# Redesigning a minibinder against SecB

The target is the protein-export chaperone SecB from the PVC group.

Target sequence: MKRSPLQLENYFITALNVTANRDYNPQQGGELKDEGLEIEPYFTPKADSPRSWQVILHIQLQSASGRNVPYYFMVEIVGFFTVSESYPDDKIEWLVRTNATSVLYSTAREILRNTMAQGPFSPLLLPTASFYLPETFKMLEKNEEKG

Starting binder: MRVRRLPGLSEEQSREAYREVRERKREFERNYGPIAISILETDPDGTVRLILRNSDGVELAFRRKFPPRR

Folding the sequences together gives this model.
């Protein structure tokens, strides 16, 4: 087994909420249909150590969505990562944005599953997801913000 | 509805970012059906990235950088 150039040094949960859906209809549910899953990562390199990163991952399935799921939830997880000195400098950010997010997402999946195991319905499993970055991005608005 | 403040953005800029996110989500759903996963990445320098995916493998990605205040 080869060590990853990205190492998780530590992590912790800053927020965790799981609410059973009183209106859940098990006859028409059972799987996360992926509708309304919202993922908000935040990436911060350490000022004096560009190979050290804090990643905050906020994941939620809001009750306002009205979906027939057994649980609504929110979890916020913070991870601290280091990148091997041998990894190319120009690819550090890509590695963190894709792989660190995936690591924390998988951790959140297990935390949510264990929490839901205490509830009245079968646990809802976060789907497998790719955090691979697209090579191109479109602008979010047509007009530039430059004055 | 309560709007989270995004790192690197002012409160006003965060409201604008979420407004654009809602517009992009509606357009995506109109053209490609329900969104399976939405990813909103925010950087300290004011860069915002939105990635939208449906269950059929359609993916669109959008990027905007908000300027610092004058």
């Amino acid at each position: 087994m080869k060590r990853s150039p990205l190492q998780l040094e530590n992590y912790f949960i800053t927020a965790l909420n799981v609410t059973a859906n009183r209106d859940y209809n098990p006859q028409q549910g059972g799987e996360l249909k992926d509708e309304g899953l919202e993922i908000e990562p935040y990436f911060t390199p350490k000022a004096d150590s560009p190979r050290s990163w804090q990643v905050i991952l906020h994941i939620q399935l809001q009750s306002a969505s009205g979906r027939n799921v057994p649980y609504y939830f929110m979890v916020e997880i913070v991870g601290f990562f280091t990148v091997s000195e041998s990894y190319p400098d120009d690819k550090i950010e890509w590695l963190v944005r894709t792989n660190a997010t995936s690591v924390l997402y998988s951790t959140a999946r297990e935390i949510l599953r264990n929490t839901m195991a205490q509830g009245p319905f079968s646990p809802l499993l976060l789907p497998t997801a790719s955090f691979y970055l697209p090579e191109t991005f479109k602008m979010l608005e047509k007009n530039e913000e430059k004055g | 509805m309560r709007v989270r403040r995004l790192p690197g953005l002012s409160e006003e800029q965060s409201r604008e970012a979420y407004r654009e996110v809602r517009e992009r989500k509606r357009e995506f759903e109109r053209n490609y059906g329900p969104i399976a996963i939405s990813i909103l990445e925010t950087d300290p320098d004011g860069t915002v990235r939105l990635i939208l995916r449906n269950s059929d493998g359609v993916e669109l990605a959008f990027r905007r950088k908000f300027p610092p205040r004058r």

All structures and outcomes here come from computed predictions, not measurements.

## Candidate 1: R64D

R64D was a probable wash for binding. In the binder's third strand, Asp64 kept arginine's contact with target Leu140 and also reached Glu141, at the price of bringing like charges together. The starting design remained the parent, meaning the best design so far.

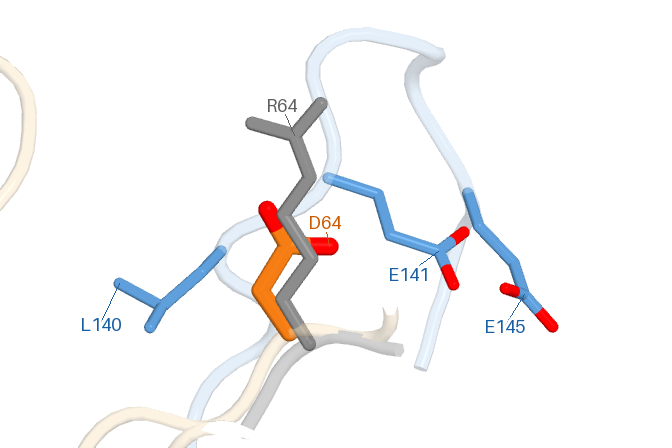
R64D near target Leu140, Glu141 and Glu145, with the old side chain gray, the new one orange and target residues blue. Here and below, any dashes link polar atoms that lie close in one sampled model; some don't hold up in repeat predictions, and the text doesn't count them.

## Candidate 2: A36P

Modeling suggested that, upon A36P, the binder gained affinity. Ala36, in the loop before the first strand, had only grazed the target, whereas Pro36 made a backbone hydrogen bond with target Leu37. Proline restricts the backbone and may have held this loop ready for strand pairing. The change was carried forward.

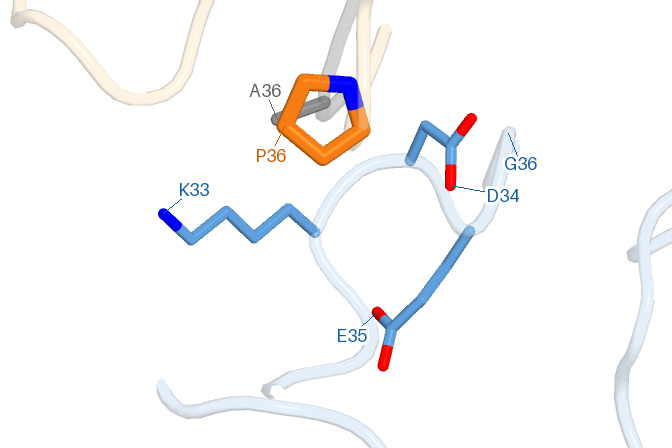
A36P beside target Lys33, Asp34, Glu35 and Gly36.

## Candidate 3: R4E

The predictions placed R4E far below the parent. Binder loop residue Arg4 had formed salt bridges with target Glu40 and Glu76 while resting against His58. With glutamate, no reliable pose emerged, plausibly because attraction to this acidic patch had become repulsion.

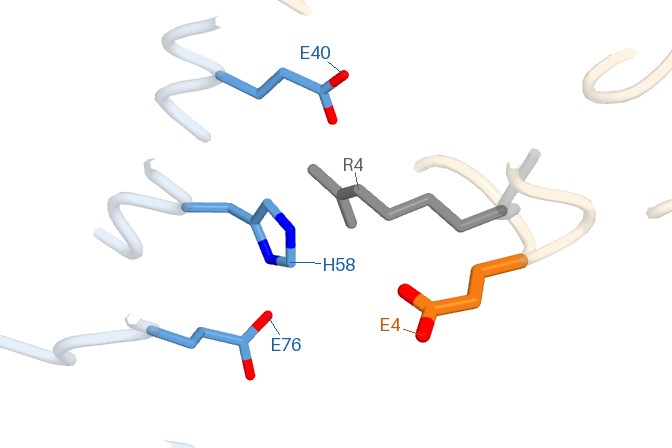
R4E with target Glu40, His58 and Glu76.

## Candidate 4: Y18R

The thing to know about Y18R is that it strengthened the predicted interaction. Tyr18, on the binder's helix, had leaned on target Glu40 and hydrogen-bonded to it. Arg18 made a salt bridge instead, likely a better match for the carboxylate. This became the parent.

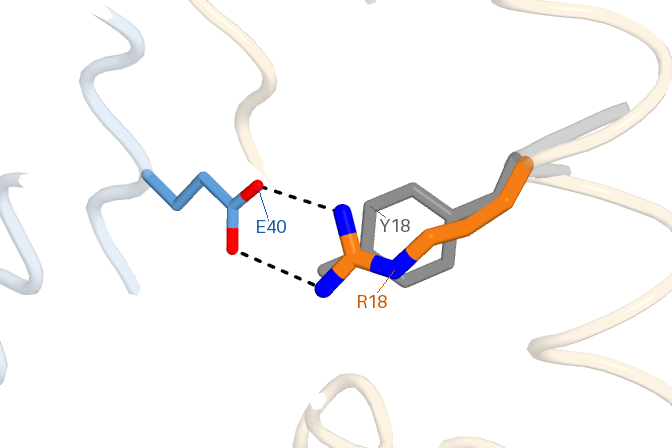
Y18R next to target Glu40.

## Candidate 5: R4N

As a result of R4N, a great deal of predicted affinity was lost. Asparagine kept none of Arg4's contacts with target Glu40, Glu76 and His58, and binder Thr42 and Pro44 lost contacts too. Even a neutral residue fell short, suggesting that the site needs length and positive charge.

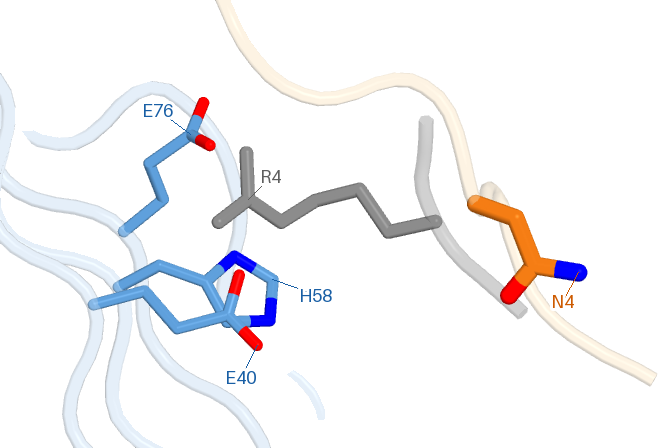
R4N with target Glu40, His58 and Glu76.

## Candidate 6: R49K

Following R49K, the target was expected to be bound about as well as by the parent. In the binder's second strand, Lys49 picked up a contact with target Phe137 but, like arginine, put a positive charge near target Arg97. The change was not kept.

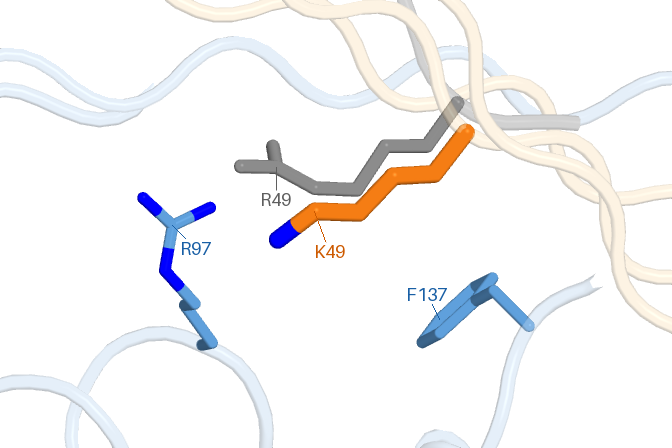
R49K near target Arg97 and Phe137.

## Candidate 7: A61F

A61F was a probable impairment. Ala61, in the binder's third strand, had no persistent target contact in this parent, and Phe61 reached target Met139. The contacts do not explain the decline, but an added hydrophobic contact was no guarantee of improvement.

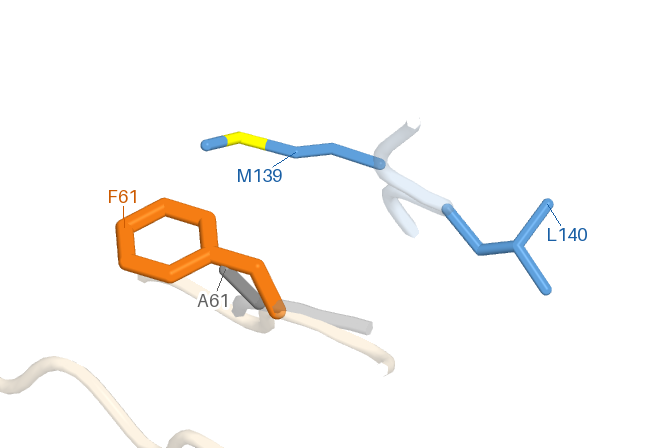
A61F beside target Met139 and Leu140.

## Candidate 8: K25A

Modeling suggested that K25A cost the binder affinity. Lys25 had reached from the helix to form a salt bridge with target Glu38, which short, uncharged alanine could not do. A new contact between binder Arg63 and target Met139 apparently did not compensate.

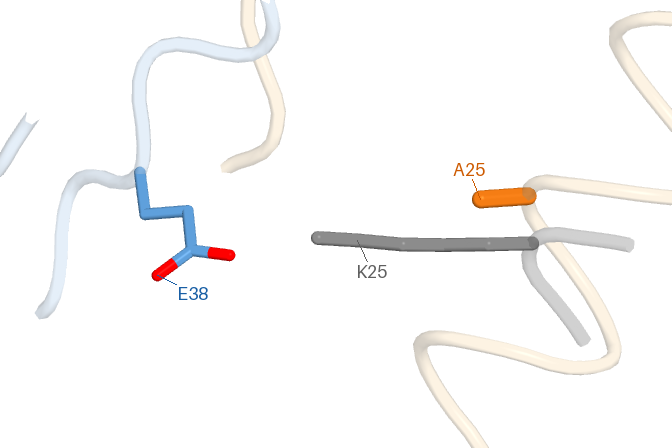
K25A opposite target Glu38.

## Candidate 9: I51V

I51V landed far below the parent in the predictions. Ile51, in the binder's second strand, had nestled against target Leu133, while Val51 only brushed Pro134. Valine is just one carbon smaller, so this hydrophobic contact seems to depend on a close fit.

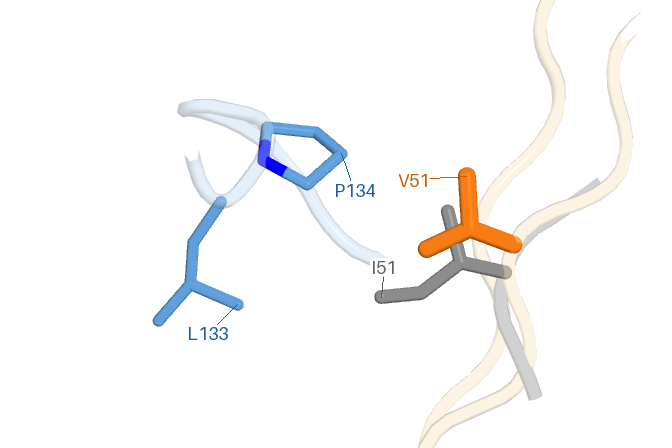
I51V near target Leu133 and Pro134.

## Candidate 10: V3E/R63E

Together, V3E/R63E strengthened the modeled interaction. Binder loop position 3 had no lasting target contact before or after. In the third strand, Arg63 had barely reached target Glu141, whereas Glu63 lay against Phe137 and Met139 and made backbone hydrogen bonds with Lys138 and Leu140. The contacts pointed to position 63, though this candidate alone could not separate the changes. Both were carried forward.

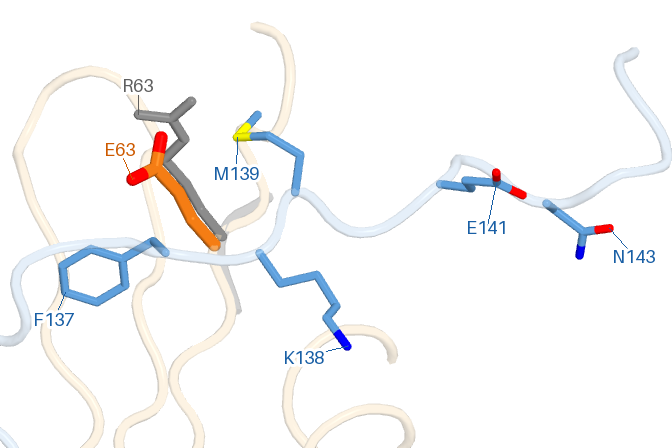
R63E with target Phe137, Lys138, Met139, Glu141 and Asn143.

## Candidate 11: E63R

With E63R, predicted affinity dropped sharply. Restoring the binder's arginine gave up the backbone bonds to target Lys138 and Leu140 and left only a glancing touch on Phe137. Binder Glu20, Thr42 and Pro44 also lost contacts. Since Glu3 stayed, this isolated Glu63 as important.

Arg63 had made the same backbone bonds in the starting design, so glutamate probably steadied the pairing rather than being required for it. It may have eased repulsion among the binder's many arginines.

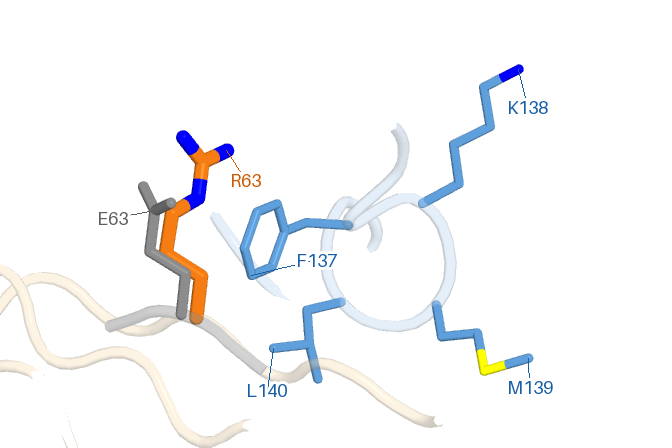
E63R along target Phe137, Lys138, Met139 and Leu140.

## Candidate 12: R4K

Following R4K, the target was predicted to be bound worse than by the parent. Binder Lys4 still touched target His58 and paired with Glu76, but lost the Glu40 salt bridge and the hydrogen bond to His58. The penalty was milder than for glutamate or asparagine. Charge apparently did part of the job, with arginine's broad guanidinium group needed to engage all these partners at once.

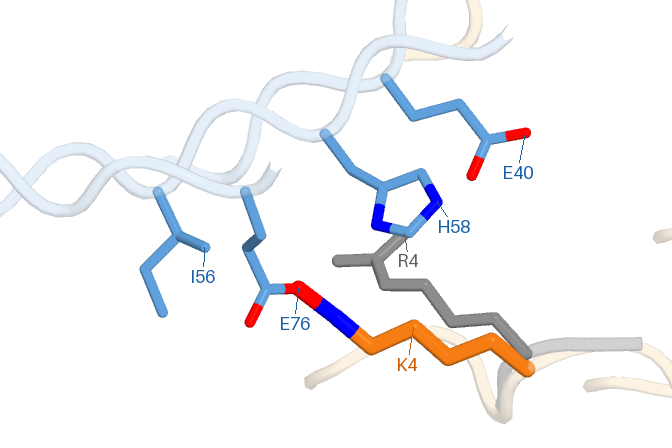
R4K with target Glu40, Ile56, His58 and Glu76.

## Candidate 13: R53K

R53K probably impaired binding. From the binder's second strand, Arg53 had hydrogen-bonded to the backbone of target Ser130 and Tyr132. Lys53 held no stable contact, and binder Glu20 and Phe62 lost contacts as well. With the charge unchanged, arginine's reach and spread of hydrogen-bond donors were the likely difference.

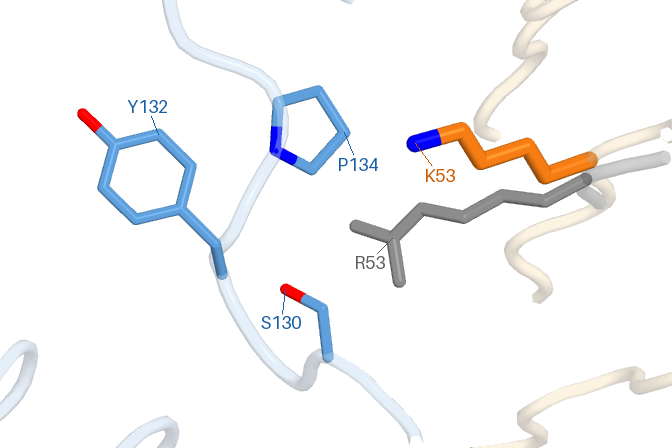
R53K near target Ser130, Tyr132 and Pro134.

## Candidate 14: L40V/E63R

Modeling suggested that, upon L40V/E63R, the binder lost much of its affinity. No dependable pose was found. Leu40, in the binder's first strand, had bonded to the backbone of target Ile39 and rested on Glu40, while Glu63 had supported the third strand's pairing. E63R was already very damaging alone, so valine's effect remained unknown.

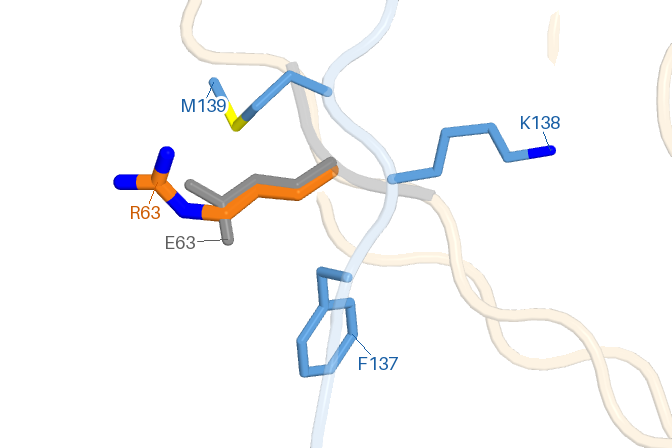
E63R near target Phe137, Lys138 and Met139, with the variant laid onto the parent's pose.

## Candidate 15: I35W

The predictions put I35W well beneath the parent. Binder loop residue Ile35 had only skimmed target Glu35 and Gly36, and Trp35 barely met Asp34. The pose shifted, however: binder Ile37 lost target Leu37 and Ile39, while contacts appeared with Leu133, Pro134 and Leu140. The bulky ring may have displaced the start of the first strand.

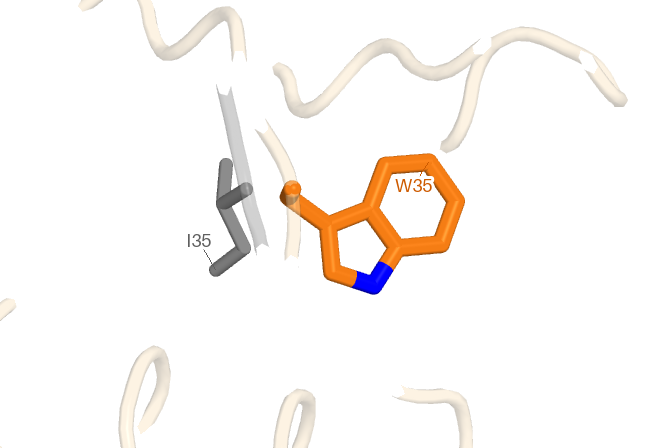
I35W with the old binder laid onto the new pose and no target residue close enough to draw.

## Candidate 16: E29P

The thing to know about E29P is that it greatly weakened the predicted interaction. Neither residue at this binder helix position had a sustained target contact, yet the binder adopted a different pose. Proline lacks the amide hydrogen used in helical bonding, so a distorted helix is a plausible cause.

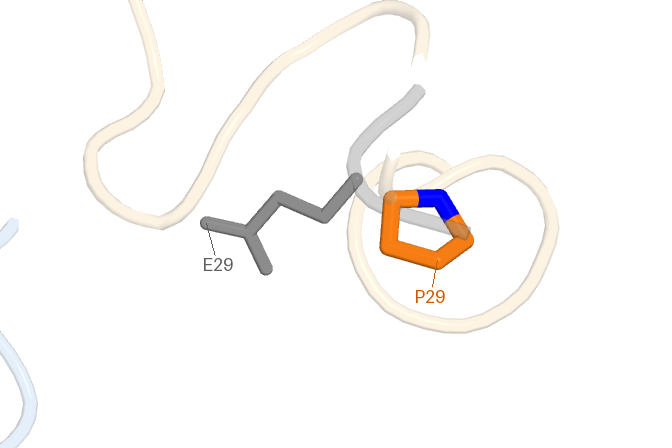
E29P with the old binder laid onto the new pose and no target residue within drawing range.

## Candidate 17: R4L/A61I

As a result of R4L/A61I, predicted affinity fell steeply. The model could not place the binder with confidence. Leucine cannot make Arg4's salt bridges to target Glu40 and Glu76, which might alone account for this. Binder Ala61 by now sat against target Pro134 and Phe137 and bonded to the Lys138 backbone, so isoleucine may have added crowding, but its effect was not isolated.

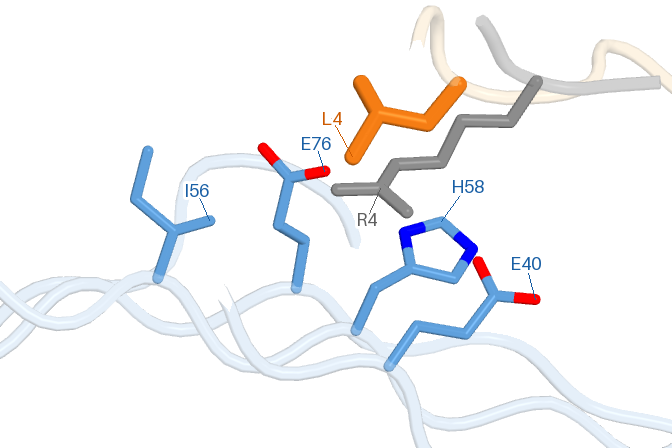
R4L near target Glu40, Ile56, His58 and Glu76, with the variant laid onto the parent's pose.

## Candidate 18: R49K/E63L

Following R49K/E63L, the target was expected to be bound far worse than by the parent. No convincing pose remained. Binder Arg49 and Glu63 had both touched target Phe137. R49K had been neutral in an earlier parent, making E63L the likelier cause, though it was not tested alone. If so, hydrophobic bulk could not replace glutamate, even beside Phe137 and Met139.

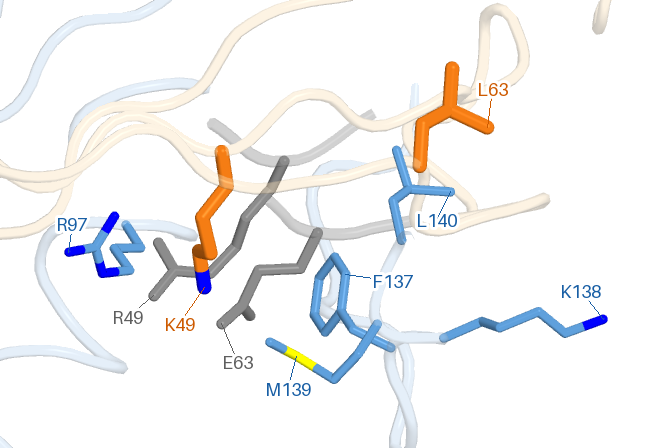
R49K/E63L near target Arg97 and Phe137 through Leu140, with the variant laid onto the parent's pose.

## Candidate 19: R4D

R4D was a probable impairment, and a large one. Binder Asp4 lost all of arginine's hold on target Glu40, Glu76 and His58, and binder Thr42 lost its backbone bond to target Phe43. A short, negative side chain presumably offered this acidic site neither reach nor attraction.

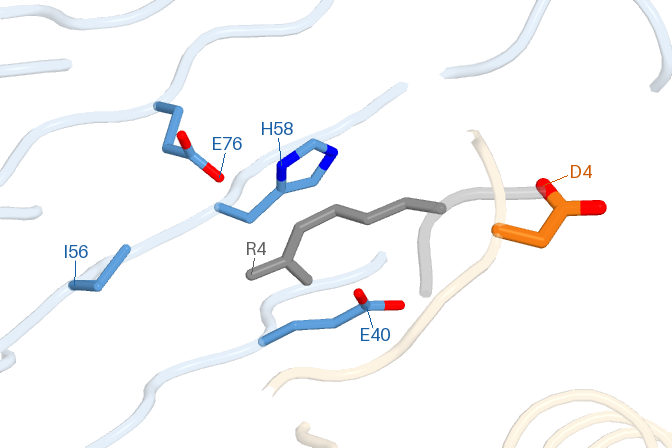
R4D with target Glu40, Ile56, His58 and Glu76.

## The resulting design

The best design overall was candidate 10, carrying V3E/Y18R/A36P/R63E. It was predicted to bind far better than the starting design, with a confidently modeled interface.

Final binder: MRERRLPGLSEEQSREARREVRERKREFERNYGPIPISILETDPDGTVRLILRNSDGVELAFERKFPPRR

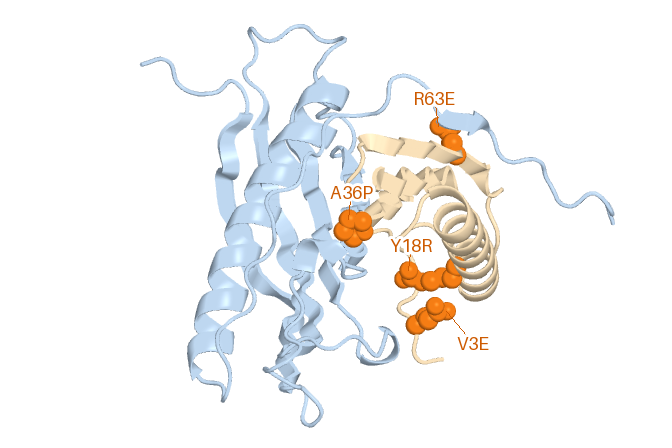
The final complex, with the target pale blue, the binder pale orange and side chains that differ from the start shown as orange spheres.

## What this target wants from a binder

The predictions favor positive side chains facing the target's Glu38, Glu40 and Glu76. On the binder, that means Arg4, which no tested replacement matched, along with Arg18 and Lys25. They also favor arginine over lysine at binder position 53, for reaching the backbone of target Ser130 and Tyr132.

Backbone pairing carries much of the remaining modeled interface. Binder Pro36 through Thr42 run along target Leu37 through Phe43, and binder Ala61 and Glu63 pair with target Lys138 and Leu140. The preferred binder residues are proline at 36, small alanine at 61 and glutamate at 63, with isoleucine at 51 against the target's hydrophobic surface around Leu133, Pro134 and Phe137.

The predictions argue against acidic or neutral residues at binder position 4, trimming Lys25 or Ile51, and restoring Arg63. They also disfavor bulky aromatics at 35 or 61 and proline at helix position 29. Binder positions 49 and 64 looked more forgiving, though each was tested alone with only one replacement.